The target was a carrier domain-containing protein from Streptomycetaceae: MTLHPMVPEWLGPAEWDEAEDATGVTAPTPAELAAADPAARAALVEEYLRHEVAGILRTDPERVDPASPLTVVGIGSRTGVELQRRVHGAIGVELDLRTVLGAASITGLAAHTAESVAGVITASAARG

The starting binder was a nanobody (VHH): QVQLQESGGGLVQAGGSLRLSCAASGRSFLRLVIGWFRKAPGKEREFVAAIIVISGTTYYADSVKGRFAFSRDNAKNTVYLQMNSLKPEDTAVYYCVAKPLRNEDPSDESEYDYWGQGTQVTVSS

In silico complex, binder last:
């Protein structure tokens, strides 16, 4: 039996991670996601993804067009894996790399990502 | 870092209306709780109203409930407080306030991290 590699604890940021500062580039919190309706969840996730992509590409978020394909914006295999890790570490969603690289837009990826969060919350509430 | 810009104060006769505006910059607008406190001469500063921007849930002090109403313009990162049926006792400096969404009491003054400069509302009898 082969155990899958597990990310130790979280793929949380390093202790020096700038994600904790007050810039507003932080991931949506559980409280925010719980309070949001589906449209608001997608909007929160879109803003977060736009800022993460900008950080990975070392550019301003305003220069990241949320309507462009991620590959057109500049996300490739290496940077797609980095985005995947940041999203999983921040909000616990496991994005498939194929989904990231194949996304028609950050807006579309955000909607997909937000549905994964909503699906987990909905399934828990139904069993609860 | 959130910057708050109030506007819309002024002088109005009792029974009149004013609309206060509060524009927020520097932090995601959807992630804020935005509210108003007011300070009248000889009185302690008091809670007026708050909105959880992401859900649209609003809270009002009993003294303003039914007369004051929030609205928001997410595209402009702005909330509005419509103040109708104004009374002389509504005369005060009104402060826009903001905090991140936390599991906290929106009427608790000490929970608000960001404060505007204040706008004067004067209601003459």
């Amino acid at each position: 039996m082969t155990l899958h590699p597990m990310v130790p604890e979280w793929l949380g940021p390093a202790e020096w991670d700038e994600a904790e500062d007050a810039t507003g580039v932080t991931a949506p919190t559980p409280a925010e996601l719980a309070a949001a309706d589906p449209a608001a969840r997608a909007a929160l996730v879109e803003e977060y993804l736009r800022h993460e992509v900008a950080g990975i590409l070392r550019t301003d978020p305003e220069r990241v067009d949320p309507a462009s394909p991620l590959t057109v914006v500049g996300i490739g295999s290496r940077t797609g894996v980095e985005l995947q890790r940041r999203v999983h570490g921040a909000i616990g969603v496991e994005l498939d790399l194929r989904t990231v690289l194949g996304a028609a837009s950050i807006t579309g990826l955000a909607a997909h990502t937000a549905e994964s969060v909503a699906g987990v919350i909905t399934a828990s509430a139904a069993r609860g | 870092q959130v910057q708050l810009q109030e506007s819309g104060g002024g002088l109005v006769q009792a029974g009149g209306s004013l609309r206060l505006s509060c524009a927020a910059s520097g932090r995601s607008f959807l992630r804020l709780v935005i509210g108003w406190f007011r300070k009248a001469p000889g009185k302690e500063r008091e809670f007026v109203a708050a909105i959880i921007v992401i859900s649209g849930t609003t809270y009002y002090a009993d003294s303003v409930k039914g007369r004051f109403a929030f609205s928001r313009d997410n595209a402009k990162n702005t909330v509005y407080l419509q103040m109708n049926s104004l009374k002389p006792e509504d005369t005060a400096v009104y402060y826009c306030v903001a905090k991140p969404l936390r599991n906290e009491d929106p009427s608790d003054e000490s929970e608000y991290d960001y404060w505007g400069q204040g706008t004067q509302v004067t209601v003459s009898s």

The site comprised the target's loop residues Thr26, Ala27, Ala35 and Ala36 and its helical residues Glu32, Ala40 and Leu44. The binder's Arg31, in CDR1, hydrogen-bonded to Thr26 and to the backbones of Thr26 and Ala27, formed a salt bridge with Glu32, and lay against Glu32 and Leu44. Its Ile54, in CDR2, covered Ala35, Ala36, Ala40 and Leu44, while its Leu101, in CDR3, rested on Glu32.

Both the structures and the verdicts on binding drawn from them were computed, not measured. Numbering is sequential along each chain and follows no antibody scheme. Each step changed the best binder so far, the incumbent.

## Step 1: Positions 31 and 101

Arg31→Ala with Leu101→His reduced predicted binding. Both original side chains had met the target's Glu32, and alanine could supply neither arginine's salt bridge nor its side-chain hydrogen bonds. The variant could not be placed reliably on the target, so this explanation remained an inference.

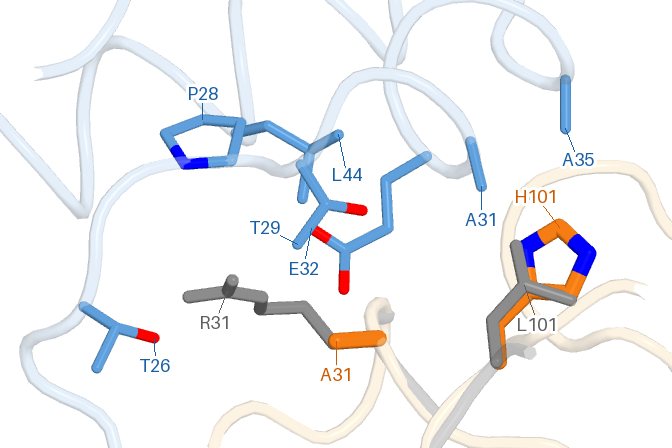
Arg31→Ala and Leu101→His are overlaid on the incumbent's pose near target Thr26, Glu32 and Leu44, with old side chains gray, new ones orange and target residues blue. In every panel, a dashed line is a polar contact in that particular model; the discussion ignores those that don't recur across predictions.

## Step 2: Positions 26, 31 and 55

The combination of Gly26→Tyr, Arg31→Ser and Ser55→Leu ranked lower. The binder's Gly26 had made no lasting contact, and Ser55 had only grazed target Ala35. No dependable binding mode emerged, perhaps because serine was too short to span target Thr26 and Glu32 as arginine had.

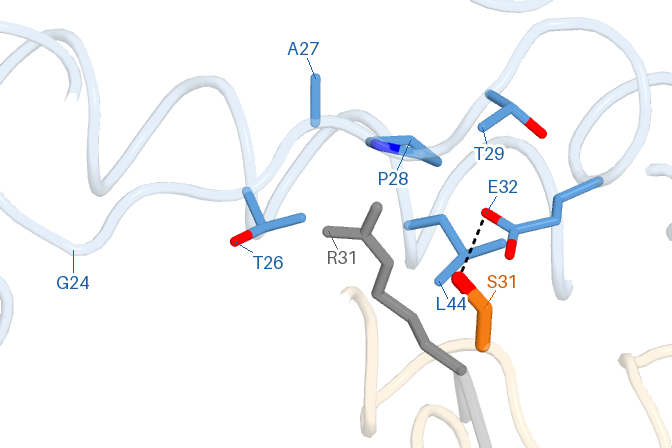
Arg31→Ser is shown beside target Thr26, Ala27, Glu32 and Leu44.

## Step 3: Positions 28 and 55

Together, Ser28→Trp and Ser55→Ala were predicted to be deleterious. Neither serine, in CDR1 or CDR2, had engaged the target much, yet the variant's placement was uncertain. The contacts did not explain the loss, a warning that even peripheral changes could unsettle this model.

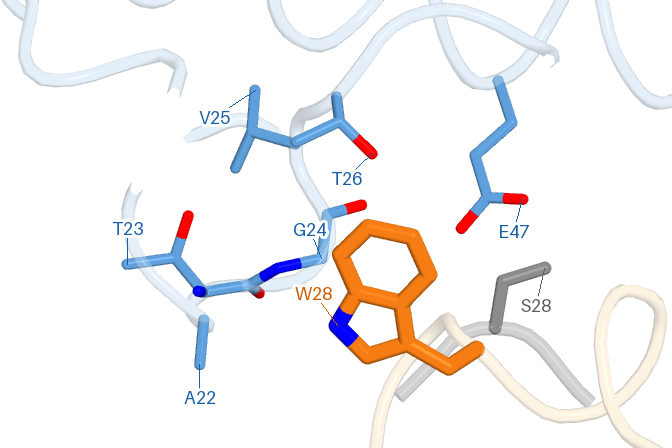
Ser28→Trp is overlaid on the incumbent's pose near target Thr23, Thr26 and Glu47.

## Step 4: Positions 28 and 54

Predicted binding was reduced by Ser28→Arg with Ile54→Tyr. Isoleucine had occupied a nonpolar patch of target alanines and Leu44, where a larger, hydroxyl-bearing ring may have fitted poorly. Without a trustworthy pose, the added charge in CDR1 could not be excluded as the cause.

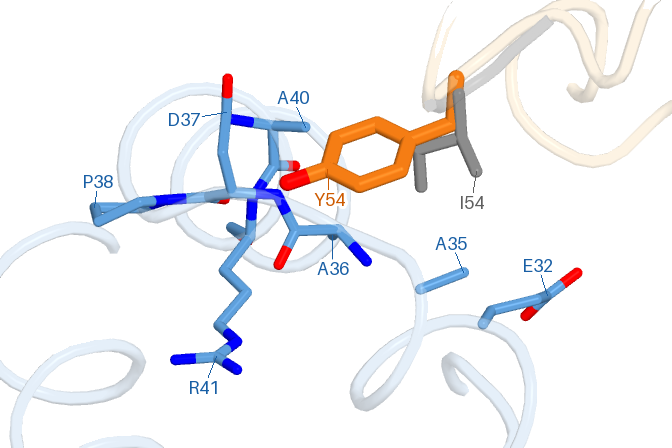
Ile54→Tyr is overlaid on the incumbent's pose near target Ala35, Ala36, Asp37 and Ala40.

## Step 5: Positions 26 and 54

Gly26→Ser paired with Ile54→Leu ranked lower. Leucine kept the size and nonpolar character of the residue facing target Ala36 and Leu44, but moved its branch point. Serine restricted a CDR1 backbone position that had no steady partner. The complex was poorly defined, and neither change could be blamed alone.

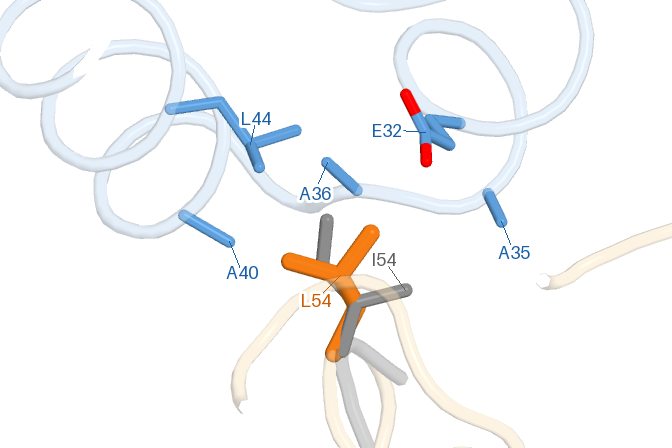
Ile54→Leu is overlaid on the incumbent's pose near target Ala35, Ala36, Ala40 and Leu44.

## Step 6: Positions 27 and 31

Arg27→Leu and Arg31→Lys together reduced predicted binding. Of these CDR1 arginines, only Arg31 had consistently engaged the target. Lysine preserved its charge but lacked the flat guanidinium group that can donate hydrogen bonds in several directions, a possible reason why no convincing pose remained.

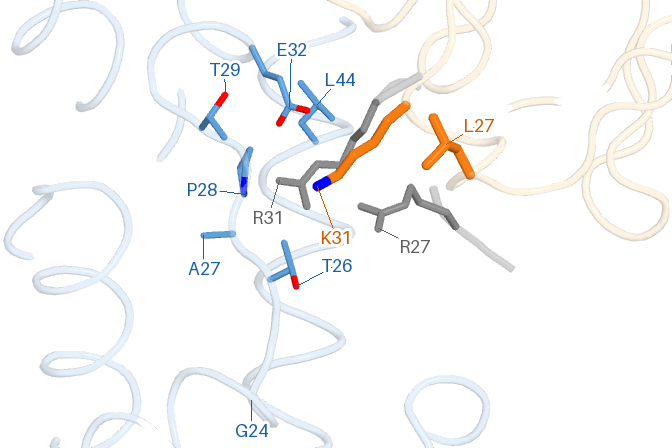
Arg31→Lys and Arg27→Leu are shown with target Thr26, Ala27 and Glu32.

## Step 7: Positions 28 and 31

A variant carrying Ser28→Leu and Arg31→His ranked below the incumbent. Histidine, shorter than arginine and mostly uncharged at neutral pH, was unlikely to pair with target Glu32 while also reaching the Thr26 loop. The new contacts of both residues were too uncertain to interpret.

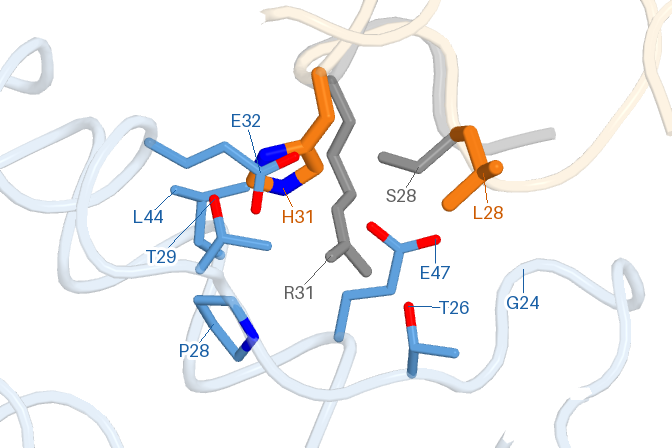
Arg31→His and Ser28→Leu are overlaid on the incumbent's pose near target Thr26, Glu32 and Glu47.

## Step 8: Positions 26, 31 and 101

Gly26→Phe, Arg31→Lys and Leu101→Asn were predicted to be deleterious as a set. They added bulk to CDR1 and altered both side chains that had met target Glu32, making the nonpolar one polar. Any of these changes might have left the binder without a settled position.

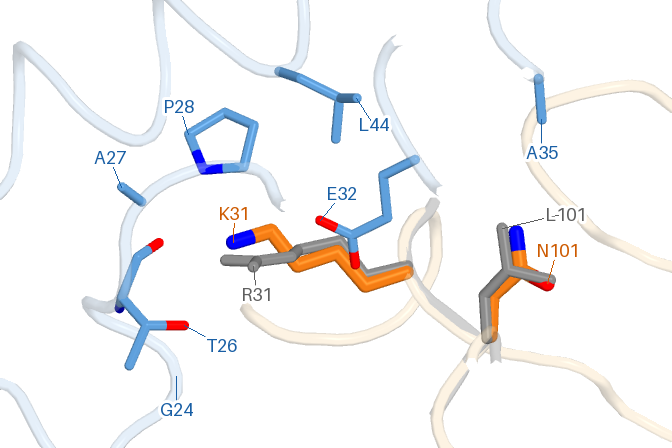
Arg31→Lys and Leu101→Asn are overlaid on the incumbent's pose near target Thr26, Glu32 and Ala35.

## Step 9: Positions 31 and 54

With Arg31→Lys and Ile54→Trp, predicted binding was reduced. Both original residues had leaned on target Leu44. Lysine may have weakened the polar network while the large indole crowded the neighboring alanine patch, although no reliable model showed either effect.

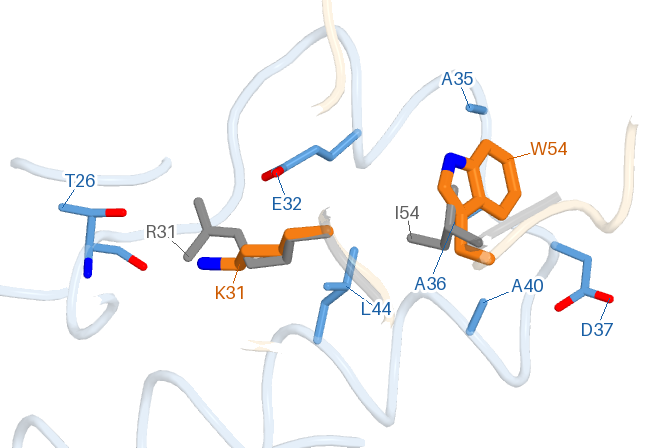
Ile54→Trp and Arg31→Lys are overlaid on the incumbent's pose near target Glu32, Ala36 and Leu44.

## Step 10: Positions 27 and 31

Arg27→Leu with Arg31→Asp ranked lower, and its placement was unresolved. In the incumbent's arrangement, aspartate would have brought a negative charge near target Glu32 and offered no side-chain donor to the backbone of Thr26 or Ala27, a plausible chemical mismatch.

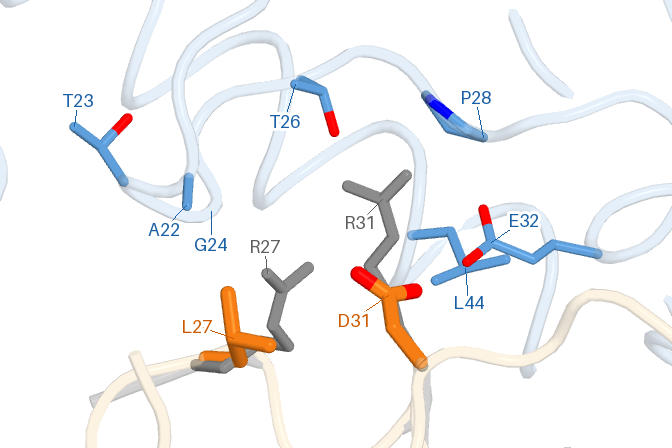
Arg31→Asp and Arg27→Leu are overlaid on the incumbent's pose near target Thr26, Glu32 and Leu44.

## Step 11: Positions 28, 31 and 101

Combining Ser28→Asp, Arg31→Lys and Leu101→Val reduced predicted binding. Besides acquiring an acid in CDR1, the binder lost its guanidinium at position 31 and shortened the CDR3 side chain that had reached target Glu32. Either loss could have contributed to the indistinct pose. The starting design remained the incumbent.

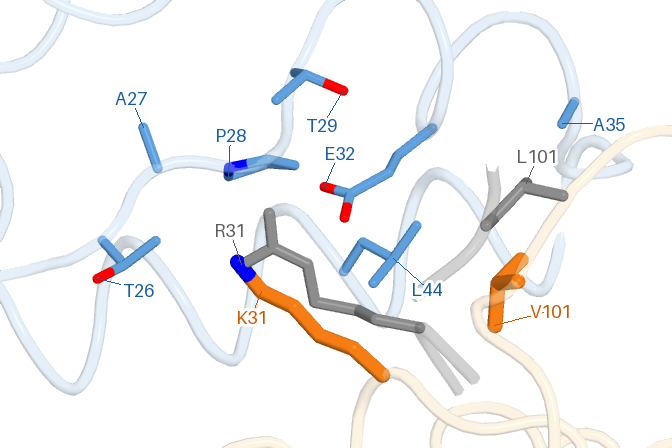
Arg31→Lys and Leu101→Val are shown with target Thr26, Glu32 and Ala35.

## Step 12: Positions 30 and 101

Leu30→Ile with Leu101→Phe improved predicted binding, and both were carried forward. In CDR1, Leu30 had only brushed target Ala43, whereas Ile30 sat against Ala40. In CDR3, phenylalanine extended leucine's contact with target Glu32 to include Ala31 and Ala35. Small alanine side chains leave a shallow surface that a flat ring can cover, which may have helped.

The pose also shifted, and the binder's Ile54 exchanged its contact with target Ala40 for one with Glu32. The gain could not be assigned to either change alone.

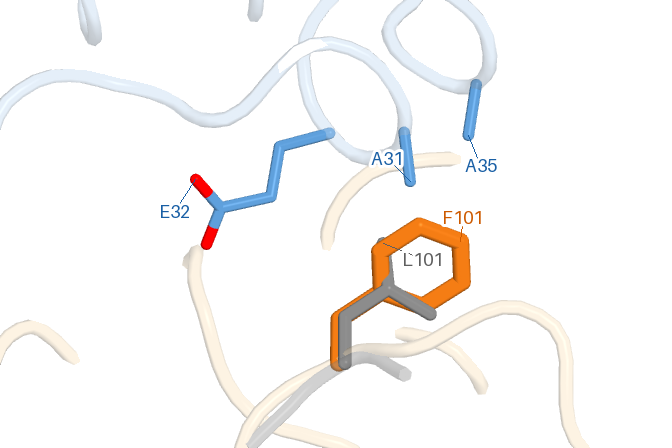
Leu101→Phe is shown against target Ala31, Glu32 and Ala35, with the old binder laid onto the new pose.

## Step 13: Positions 28, 31 and 103

Ser28→Arg, Arg31→Lys and Asn103→Val ranked far lower than the new incumbent. In that design, Ser28 hydrogen-bonded to the target's helical Glu47, while Asn103 in CDR3 scarcely reached target Ala31. The changes thus replaced two hydrogen-bonding CDR1 residues at once, possibly explaining why no credible pose was found.

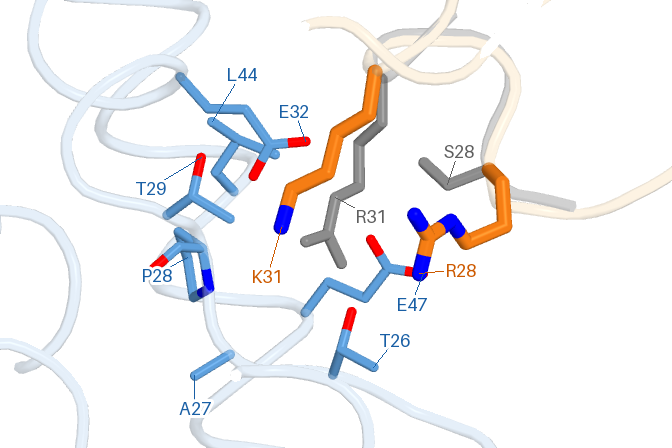
Arg31→Lys and Ser28→Arg are overlaid on the incumbent's pose near target Thr26, Glu32 and Glu47.

## Step 14: Positions 101 and 103

Phe101→Tyr with Asn103→Phe was predicted to be strongly deleterious. Tyrosine added a hydroxyl to the ring covering target Ala31, Glu32 and Ala35, and burying such a group without a partner is costly. The second ring might equally have disturbed CDR3, and the uncertain model could not distinguish these possibilities.

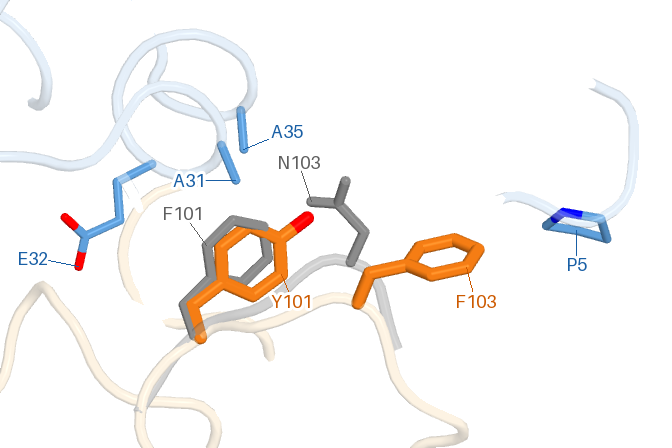
Phe101→Tyr and Asn103→Phe are overlaid on the incumbent's pose near target Pro5, Ala31, Glu32 and Ala35.

## Step 15: Positions 30 and 31

Predicted binding was greatly reduced by Ile30→Lys and Arg31→Tyr. Lysine put a charge where isoleucine had met target Ala40, while tyrosine removed the charge that had paired with Glu32. Both seemed ill suited to their surroundings, though their new contacts could not be established.

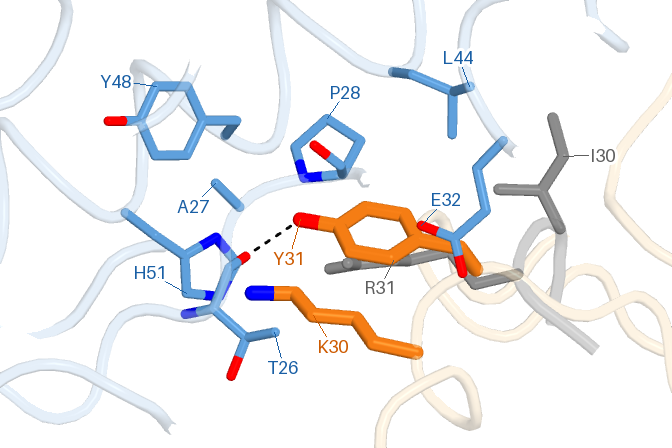
Arg31→Tyr and Ile30→Lys are shown with target Thr26, Glu32, Leu44 and Tyr48.

## Step 16: Positions 31 and 54

The pair Arg31→Ser and Ile54→Thr ranked far lower. Both original side chains had lain against target Glu32 and Leu44, with isoleucine also covering Ala35 and Ala36. Their small polar replacements probably gave up reach and nonpolar surface together, and the binder found no well-defined position.

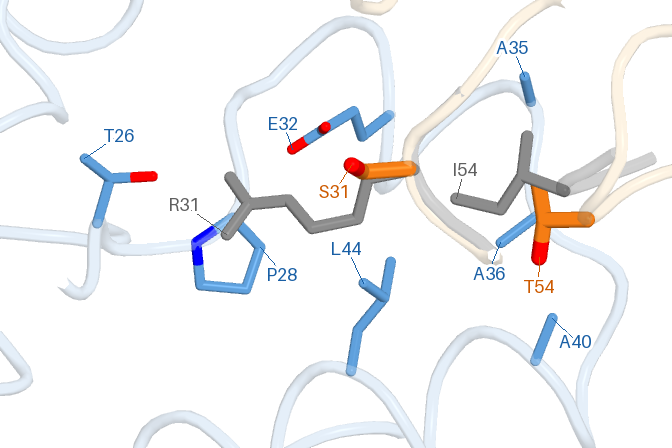
Arg31→Ser and Ile54→Thr are overlaid on the incumbent's pose near target Glu32, Ala35, Ala36 and Leu44.

## Step 17: Positions 54 and 55

Ile54→Leu with Ser55→Asn greatly improved predicted binding, and this variant became the incumbent. Leu54 retained contact with target Glu32, Ala36 and Leu44, gave up Ala35, and gained a backbone-to-backbone hydrogen bond with Asp37. Where Ser55 had merely skimmed target Ala35, the longer Asn55 hydrogen-bonded to its backbone.

CDR2 now engaged the main chain of an alanine-rich loop, a likely source of the gain because alanine side chains offer no polar partners. Leu54 had also appeared in the lower-ranked variant of step 5, so its value apparently depended on the accompanying changes or was masked by them.

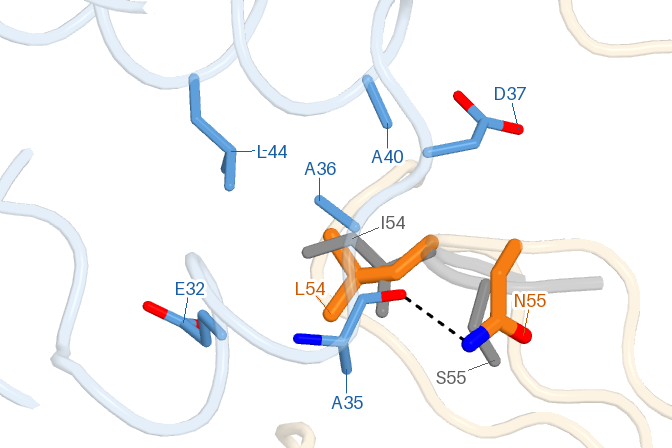
Ile54→Leu and Ser55→Asn are shown with target Glu32, Ala35, Ala36, Asp37 and Leu44.

## Step 18: Positions 103, 104 and 106

Asn103→Asp, Glu104→Gly and Pro106→Leu were together predicted to be beneficial, and all three CDR3 changes were kept. Position 103 traded a glancing contact with target Ala31 for one with Pro5, while positions 104 and 106 had no persistent partner before or after. These contacts did not explain the gain. Introducing glycine and removing proline may have loosened the loop and allowed the shift in pose that accompanied it.

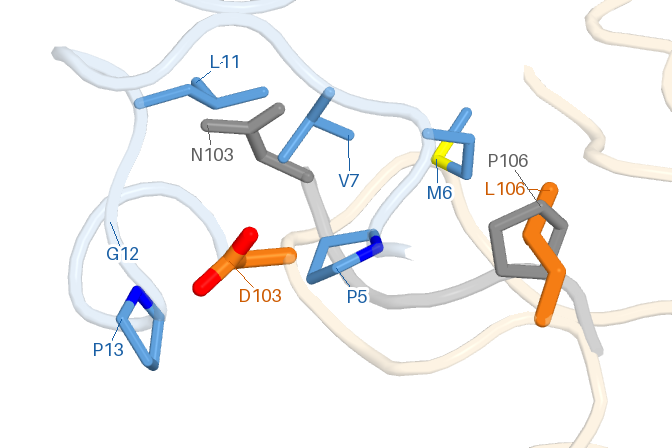
Asn103→Asp and Pro106→Leu are shown near target Pro5, Met6 and Leu11, with the old binder laid onto the new pose.

## What the predictions favored

The best design overall came from step 18 and ranked far higher than the start: QVQLQESGGGLVQAGGSLRLSCAASGRSFIRLVIGWFRKAPGKEREFVAAIIVLNGTTYYADSVKGRFAFSRDNAKNTVYLQMNSLKPEDTAVYYCVAKPFRDGDLSDESEYDYWGQGTQVTVSS

It carried Leu30→Ile, Ile54→Leu, Ser55→Asn, Leu101→Phe, Asn103→Asp, Glu104→Gly and Pro106→Leu, and its interface was predicted with confidence.

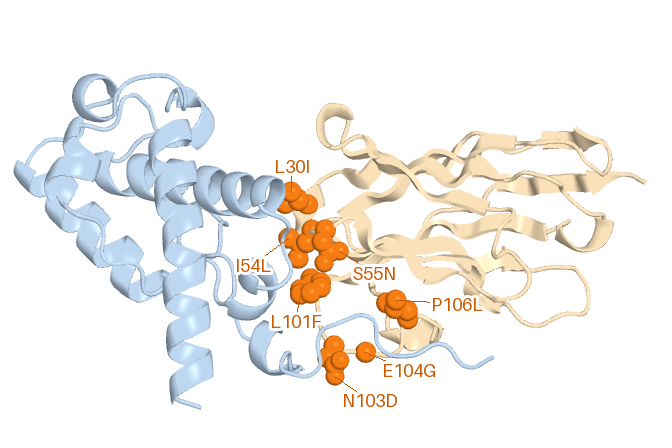
The final complex is shown with the target pale blue, the binder pale orange and the side chains that differ from the start as orange spheres.

The predictions favored arginine at binder position 31, linking the target's Thr26–Ala27 backbone to Glu32. Around it they favored nonpolar side chains: Ile30 against target Ala40 and Leu44, Leu54 against Glu32, Ala36 and Leu44, and the Phe101 ring across Ala31, Glu32 and Ala35. Polar contacts completed the interface. The binder's Asn55 and Leu54 backbone bonded to the target's main chain at Ala35 and Asp37 respectively, Ser28 bonded to target Glu47, and framework Arg72 formed a salt bridge with target Asp37.

The predictions disfavored every variant that replaced Arg31, even with lysine. They also disfavored those that replaced Ser28 or carried lysine at 30, an aromatic residue or threonine at 54, or histidine, asparagine, valine or tyrosine at 101. No change was tested alone, so these were patterns across combinations. The favored binder kept its central arginine, covered the target's alanine-rich surface with well-fitting nonpolar groups, and offered hydrogen bonds to the exposed loop backbone.